Biochemist: The target is a bacterial thioredoxin domain-containing protein, and the binder is a 77-residue minibinder.

Target sequence: MHLSSKIKALTIFLLAFSLFNLGCQKEVEADPAAPDFSLSDLSGNMASLGQHRGSVVLLDFWATWCPPCRMSIPEMVKLHEKFGEKGLVIFGISMDDPQMVTDEQLRIFKEKVGIKYSVLRASRQVLQDYFGNEQISIPTMFIIDRDGKIRDKLVGFRPGALEKSVSEIL

Starting binder: SEEEIEEKLRKVLRYMNNMMMYLLFGKDVEDEEKKKALKGTDKDDEDQFEEMQKLLSDPKVRKLAIKYLKERYKMAQ

Predicted structure:
Amino acid sequence: MHLSSKIKALTIFLLAFSLFNLGCQKEVEADPAAPDFSLSDLSGNMASLGQHRGSVVLLDFWATWCPPCRMSIPEMVKLHEKFGEKGLVIFGISMDDPQMVTDEQLRIFKEKVGIKYSVLRASRQVLQDYFGNEQISIPTMFIIDRDGKIRDKLVGFRPGALEKSVSEIL
Amino acid sequence: SEEEIEEKLRKVLRYMNNMMMYLLFGKDVEDEEKKKALKGTDKDDEDQFEEMQKLLSDPKVRKLAIKYLKERYKMAQ
Repeated sequence: MHLSSKIKALTIFLLAFSLFNLGCQKEVEADPAAPDFSLSDLSGNMASLGQHRGSVVLLDFWATWCPPCRMSIPEMVKLHEKFGEKGLVIFGISMDDPQMVTDEQLRIFKEKVGIKYSVLRASRQVLQDYFGNEQISIPTMFIIDRDGKIRDKLVGFRPGALEKSVSEIL
Repeated sequence: SEEEIEEKLRKVLRYMNNMMMYLLFGKDVEDEEKKKALKGTDKDDEDQFEEMQKLLSDPKVRKLAIKYLKERYKMAQ
């Protein structure tokens, strides 16, 4: 009788422990896979995310008309200089409309602001895959680990936050 | 006609962007060929501005241009 009561108490405890863990587990999700893309650079060459497995990839969704995007560029340039040979790849994904901002204009902009990393043209598909139906805010940076998982998302001009996030996963 | 208004809107936004590019970098570029490339057209600043004024005289184009610029402002953070 006392042993049966101890078994019942243990069973209730294990069930309660399992239910408690189920509730807590909902808040811990695996890092999602970054959607793949194939986007044109300013020379007409294609770049894809899948080609960069084994590197940490920083995506910057930006536009030339966006003042806080332009304010973020110096930190991006410093990250490229500091970590480019340590496995960091940066893609500036321009949301500029090619009918409003030509490739030549965007190349000159890139040169004048000191961007040394690749600038790619956004597609409708990449915007759908990364933002879905959300109201898009820029700049938005995605930090993608060496296995192609999104580890961080930074929205808006946030001085210093990019280096912290990138250095944690290099 | 909706297609015509969209095209007029694109031209207005293109000219505004050309002016922005020139204001941001034009004083730091002494090469006249690079200055023209920043403008994104062979047209003079005065010609672009005059054409932009003509396009904005259409109330439908002007209303959409203001809406578009407000959306850009909300997007930029």

Where do they meet?

Structural biologist: The site spans the target's W65 to R70 segment, a loop around M100, the helix from E104 to V113, and loops around I138 and F157. Every structure and outcome here is a computed prediction, with no lab measurement behind it.

Biochemist: Binder A37 rests against target E104, and binder R72 against target W65. Is A37Q+R72I predicted to weaken or strengthen binding?

Structural biologist: To weaken it greatly, so the start remains the working design. Both new side chains keep the same partners, which leaves the drop unexplained.

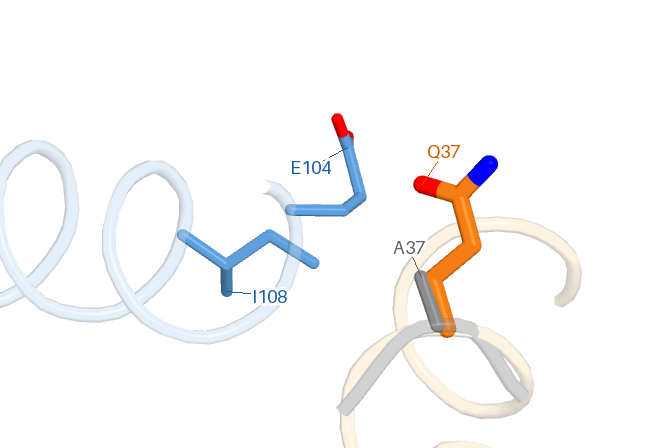
A37Q near target E104 and I108, with the old side chain gray, the new one orange and target residues blue. The close-ups each come from a single predicted structure, whose polar contacts are dashed; the text goes by what most predictions agree on, which may be fewer bonds.

Biochemist: M21, in the binder's first helix, touches target Q105 and F109. Could you check whether M21L makes a stronger predicted partner?

Structural biologist: Yes, a stronger one, and it becomes the working design. Leucine touches the same residues; being less flexible, it may settle against them at lower cost.

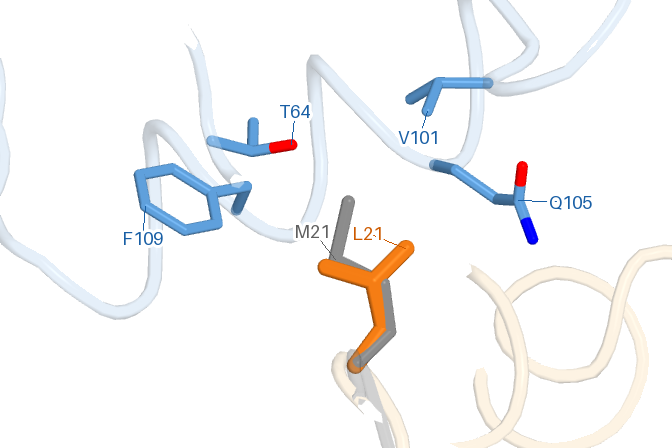
M21L with target T64, V101, Q105 and F109.

Biochemist: Y68, in the binder's fourth helix, lies against target M100. Can you tell me whether Y68W improves or worsens modelled binding?

Structural biologist: It worsens it, so tyrosine stays. Tryptophan still reaches M100, but its larger ring may fit less comfortably.

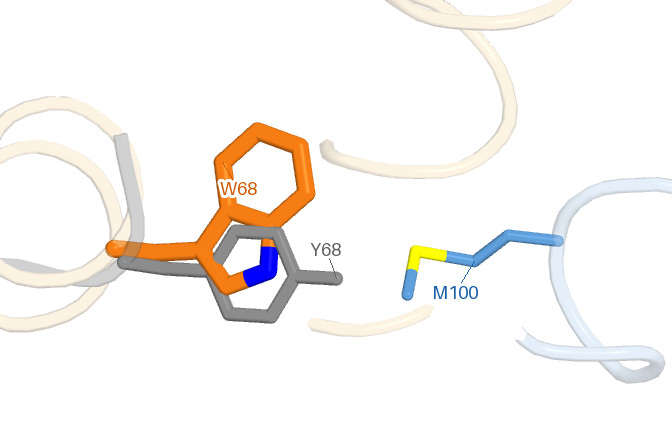
Y68W beside target M100.

Biochemist: A76, in the binder's tail, sits against target C66 and P68. Does A76P weaken or strengthen predicted binding?

Structural biologist: It weakens it sharply, and the candidate cannot be placed reliably on the target. Proline restricts the backbone, perhaps preventing the neighboring residues from hydrogen bonding with target I138.

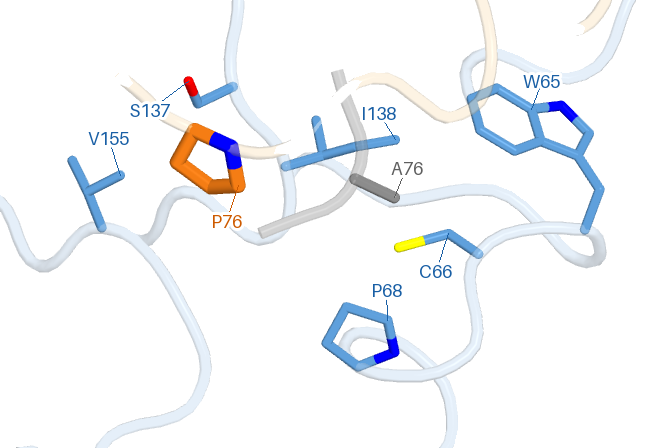
A76P laid onto the earlier design's pose, with target W65, C66, P68 and I138.

Biochemist: Binder R72 leans on target W65, and A76 on the adjoining C66 and P68. Would R72E+A76V give a stronger partner in the predictions?

Structural biologist: No, a weaker one. Both keep their contacts and valine adds W65, while binder L21 loses target F109. Either the charge reversal or valine's branched shape could be responsible.

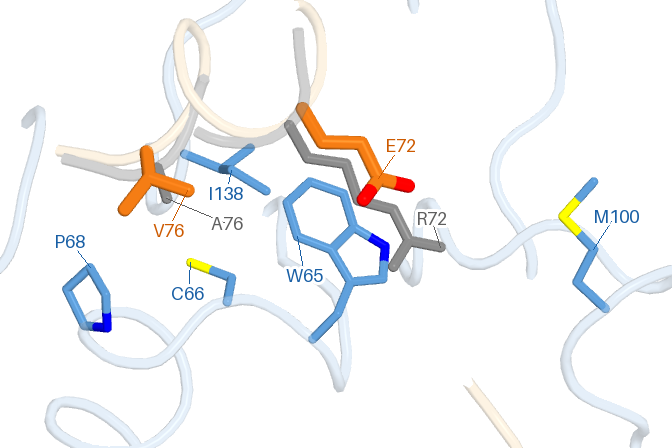
R72E+A76V with target W65, C66 and P68.

Biochemist: From those same contacts, does R72Y+A76P improve or worsen computed binding?

Structural biologist: It worsens it greatly, and no trustworthy bound arrangement emerges. A76P does that alone, so this says little about tyrosine.

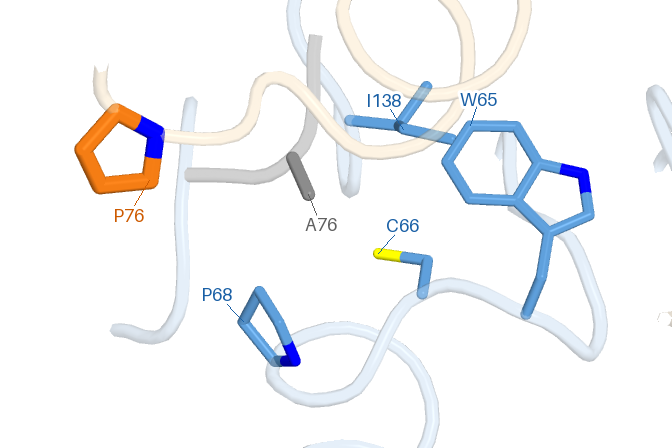
A76P overlaid on the earlier design's pose, near target W65, C66, P68 and I138.

Biochemist: R10, in the binder's first helix, grazes target Q99 and M100, while R72 still meets target W65. Is R10M+R72H expected to weaken or strengthen binding?

Structural biologist: To weaken it. Methionine settles against Q99 and M100 and histidine keeps W65, but binder L21 loses target F109. Arginine may suit the tryptophan ring through a cation–pi interaction, though no candidate changes R72 alone.

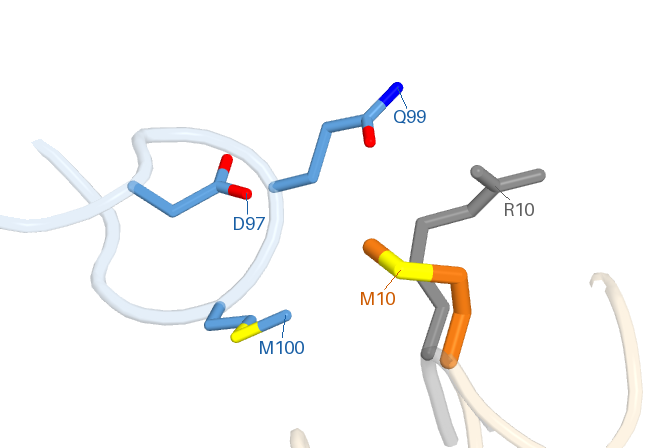
R10M near target D97, Q99 and M100.

Biochemist: L24, in the binder's first helix, touches target R70; K74, in its fourth, has no lasting target contact. Does L24M+K74R make a stronger predicted partner?

Structural biologist: Yes, and both swaps join the working design. Methionine stays against R70, while the new arginine reaches target Q135 and hydrogen bonds to the backbone of target I136. Binder M75 also trades target S137 for I136. Arginine's longer reach plausibly helps, but the swaps' effects cannot be separated.

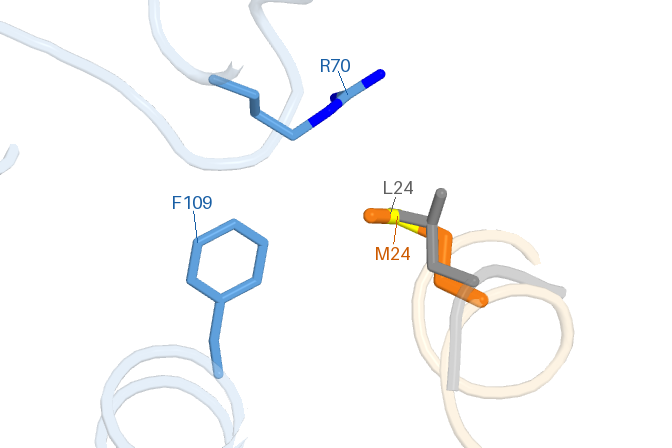
L24M with target R70 and F109.

Biochemist: L38, in the binder's second helix, touches target I108 and hydrogen bonds through its backbone to Q105. In the tail, A76 meets target P68, and Q77 hydrogen bonds to target S137 and the backbones of I138 and F157. Does L38K+A76L+Q77N improve or worsen predicted binding?

Structural biologist: It worsens it severely. Lysine makes no stable contact, and leucine lies across target W65, C66 and P67. Asparagine touches target S137 and G156 but keeps only the hydrogen bond to I138. Losing a hydrophobic anchor while rearranging the tail may explain the drop.

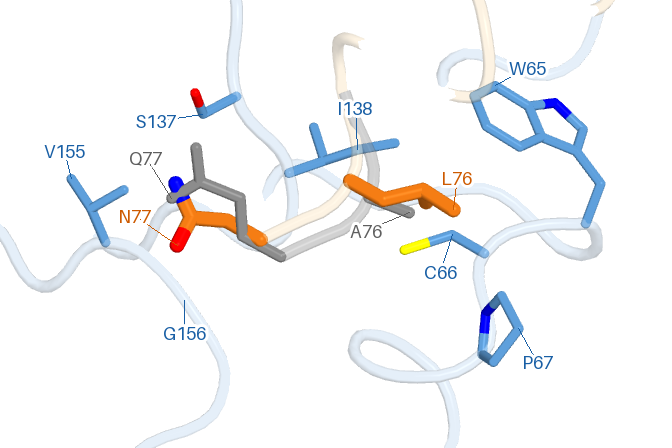
A76L+Q77N with target W65, C66, P67, S137, I138 and G156.

Biochemist: Binder A37 touches target E104, and binder A76 target P68. Does A37Q+A76L weaken or strengthen modelled binding?

Structural biologist: It weakens it greatly. Q37 adds a backbone hydrogen bond to target Q105, and leucine spreads over target W65 through P68. However, binder R74 loses target Q135 and I136, and binder M20 loses target T64, so the new contacts may displace more useful ones.

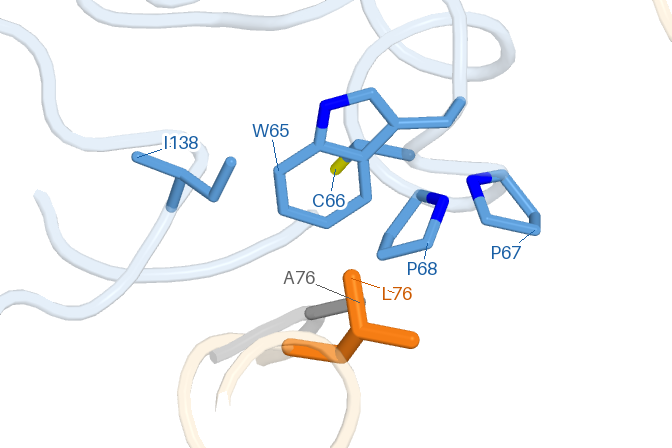
A76L with target W65, C66, P67, P68 and I138.

Biochemist: F25, in the binder's first helix, nestles against target F109, K112 and V113. Could you check whether F25P gives a stronger predicted partner?

Structural biologist: No, a weaker one. Proline only brushes K112, and binder D28 loses its backbone hydrogen bond to that lysine. The missing aromatic surface probably matters, and proline may also strain the helix.

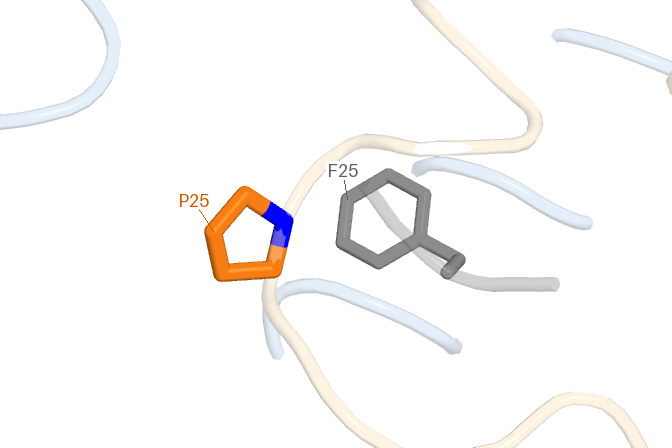
F25P, with the old binder laid onto the new pose and no target residue close enough to draw.

Biochemist: L13, in the same helix, contacts target M100, and binder loop residue V29 skims target I108 and K112. Does L13M+V29I improve or worsen computed binding?

Structural biologist: It improves it, and both swaps carry forward. Methionine keeps M100, while isoleucine sits more firmly against K112. Its extra carbon may cover the lysine's hydrocarbon stem better, though either swap could supply the gain.

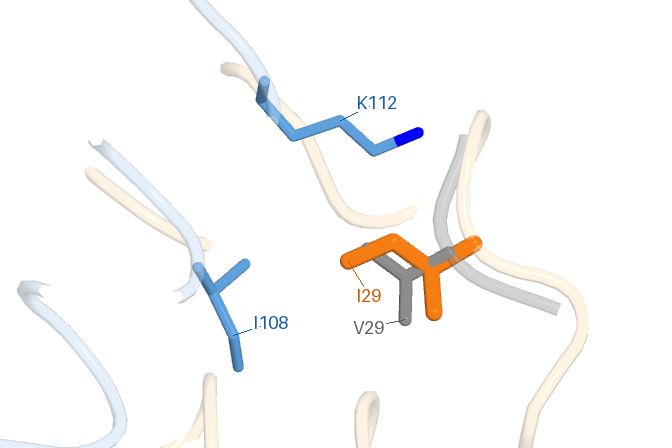
V29I beside target I108 and K112.

Biochemist: Binder F25 still meets target F109, K112 and V113, and binder R74 holds target Q135 and I136. Is F25A+R74Q predicted to weaken or strengthen binding?

Structural biologist: To weaken it. Alanine retains only K112, and glutamine just grazes Q135 without the hydrogen bond to I136. Both shorter side chains seem to give up useful contacts.

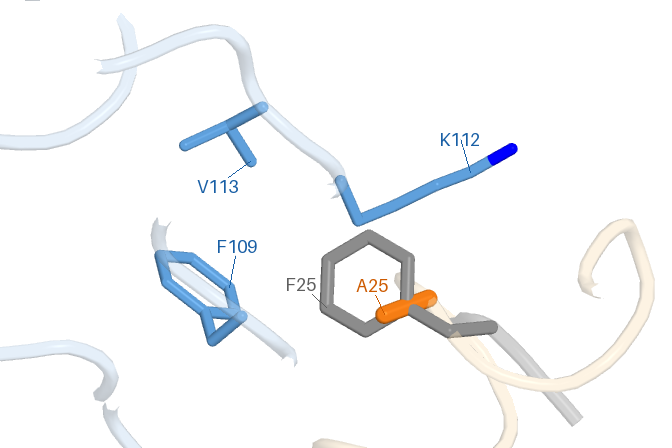
F25A with target F109, K112 and V113.

Biochemist: In the binder's first helix, R14 hydrogen bonds to target Q99's backbone and touches M100, while N17 meets target V101. Would R14F+N17E make a stronger modelled partner?

Structural biologist: No, a far weaker one. Phenylalanine keeps M100 but cannot donate that hydrogen bond. Glutamate touches M100 and V101 and brings its negative charge near target D96. Both the lost bond and repulsion could contribute.

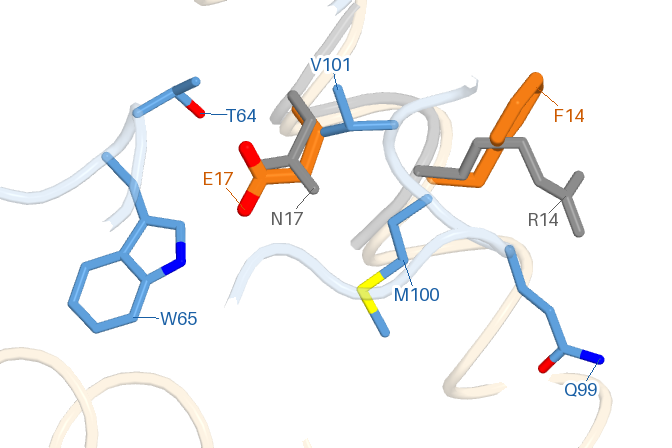
R14F+N17E with target Q99, M100 and V101.

Biochemist: K34, in the binder's second helix, touches target I108 and forms a salt bridge with E111. D47, in its third, has no regular target partner. Can you tell me whether K34E+D47E improves or worsens predicted binding?

Structural biologist: Neither; it looks neutral, and the working design stands. E34 keeps I108 but now faces a like charge at E111, and E47 stays out of contact. That salt bridge may contribute little.

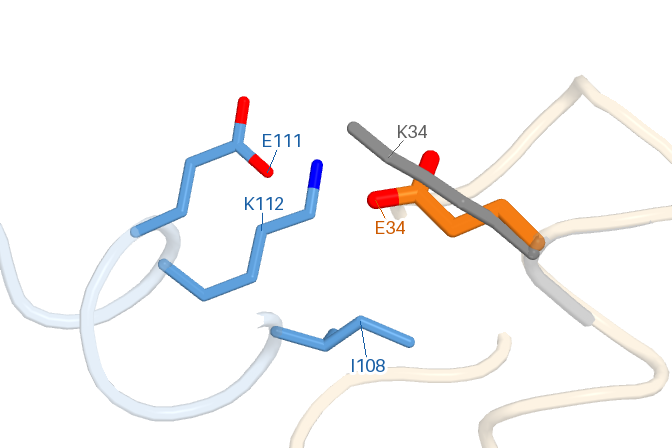
K34E near target I108, E111 and K112.

Biochemist: Binder A76 touches target P68, while Q77 rests on target S137 and pairs backbones with I138 and F157. Does A76M+Q77E weaken or strengthen computed binding?

Structural biologist: Neither; it holds steady, and the swaps are not kept. Methionine covers target W65 through P68, glutamate hardly reaches S137, and binder R74 loses its hydrogen bond to target I136. Gains may offset losses, so bulk alone does not seem to rule out a residue at 76.

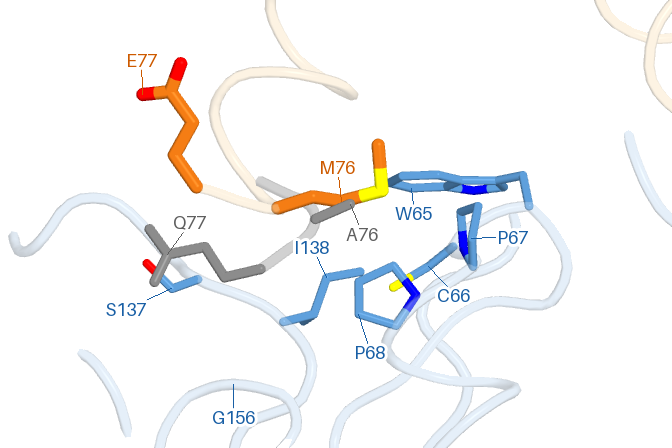
A76M+Q77E with target W65 through P68, S137 and I138.

Biochemist: Binder R10 now hydrogen bonds to target Q99 and lies against it and M100. Binder L23, in the first helix, and K43, in a loop, have no consistent target contact. Does R10I+L23N+K43L give a stronger predicted partner?

Structural biologist: Yes, and all three are kept. Isoleucine rests on Q99 without the hydrogen bond, and the other two remain off the interface. Binder F25 shifts from target K112 to R70, binder I29 loses K112, and binder D28 exchanges its backbone hydrogen bond to K112 for a salt bridge. The benefit may be indirect; the contacts do not single out a cause.

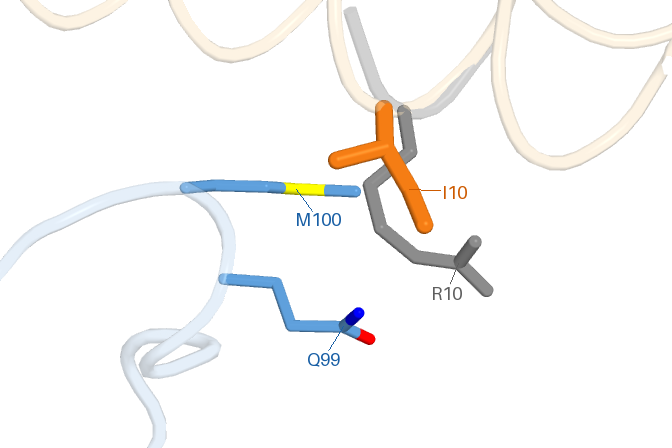
R10I beside target Q99 and M100.

Biochemist: Which design is best overall?

Structural biologist: That one, carrying R10I+L13M+M21L+L23N+L24M+V29I+K43L+K74R. It is predicted to bind far better than the start, with a confidently modelled interface.

Final binder: SEEEIEEKLIKVMRYMNNMMLYNMFGKDIEDEEKKKALKGTDLDDEDQFEEMQKLLSDPKVRKLAIKYLKERYRMAQ

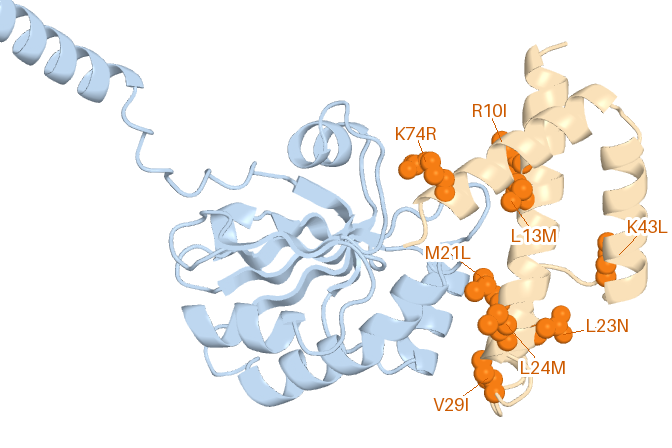
The final complex, with the target pale blue, the binder pale orange and side chains that differ from the start as orange spheres.

Biochemist: What does this target want from a binder?

Structural biologist: The predictions favor a largely hydrophobic face on the binder's first helix. Single swaps support leucine at 21, by target Q105, and phenylalanine at 25, against target F109 and V113. I10, M13, M24 and the loop's I29 have support only in combinations. Binder R14 and N18 supply hydrogen bonds to target Q99 and Q105, and hydrophobic L38 covers target I108.

In the fourth helix, they favor tyrosine over tryptophan at 68, and probably arginine at both 72, against target W65, and 74, reaching target I136's backbone. Binder M75 and Q77 pair backbones with target I138, and alanine suits the position between them.

They argue against proline at 25 or 76. More tentatively, since these swaps come with others, they disfavor leucine at 76, glutamine at 37, lysine at 38, removing R14's hydrogen bond, and an acidic residue at 17 near target D96.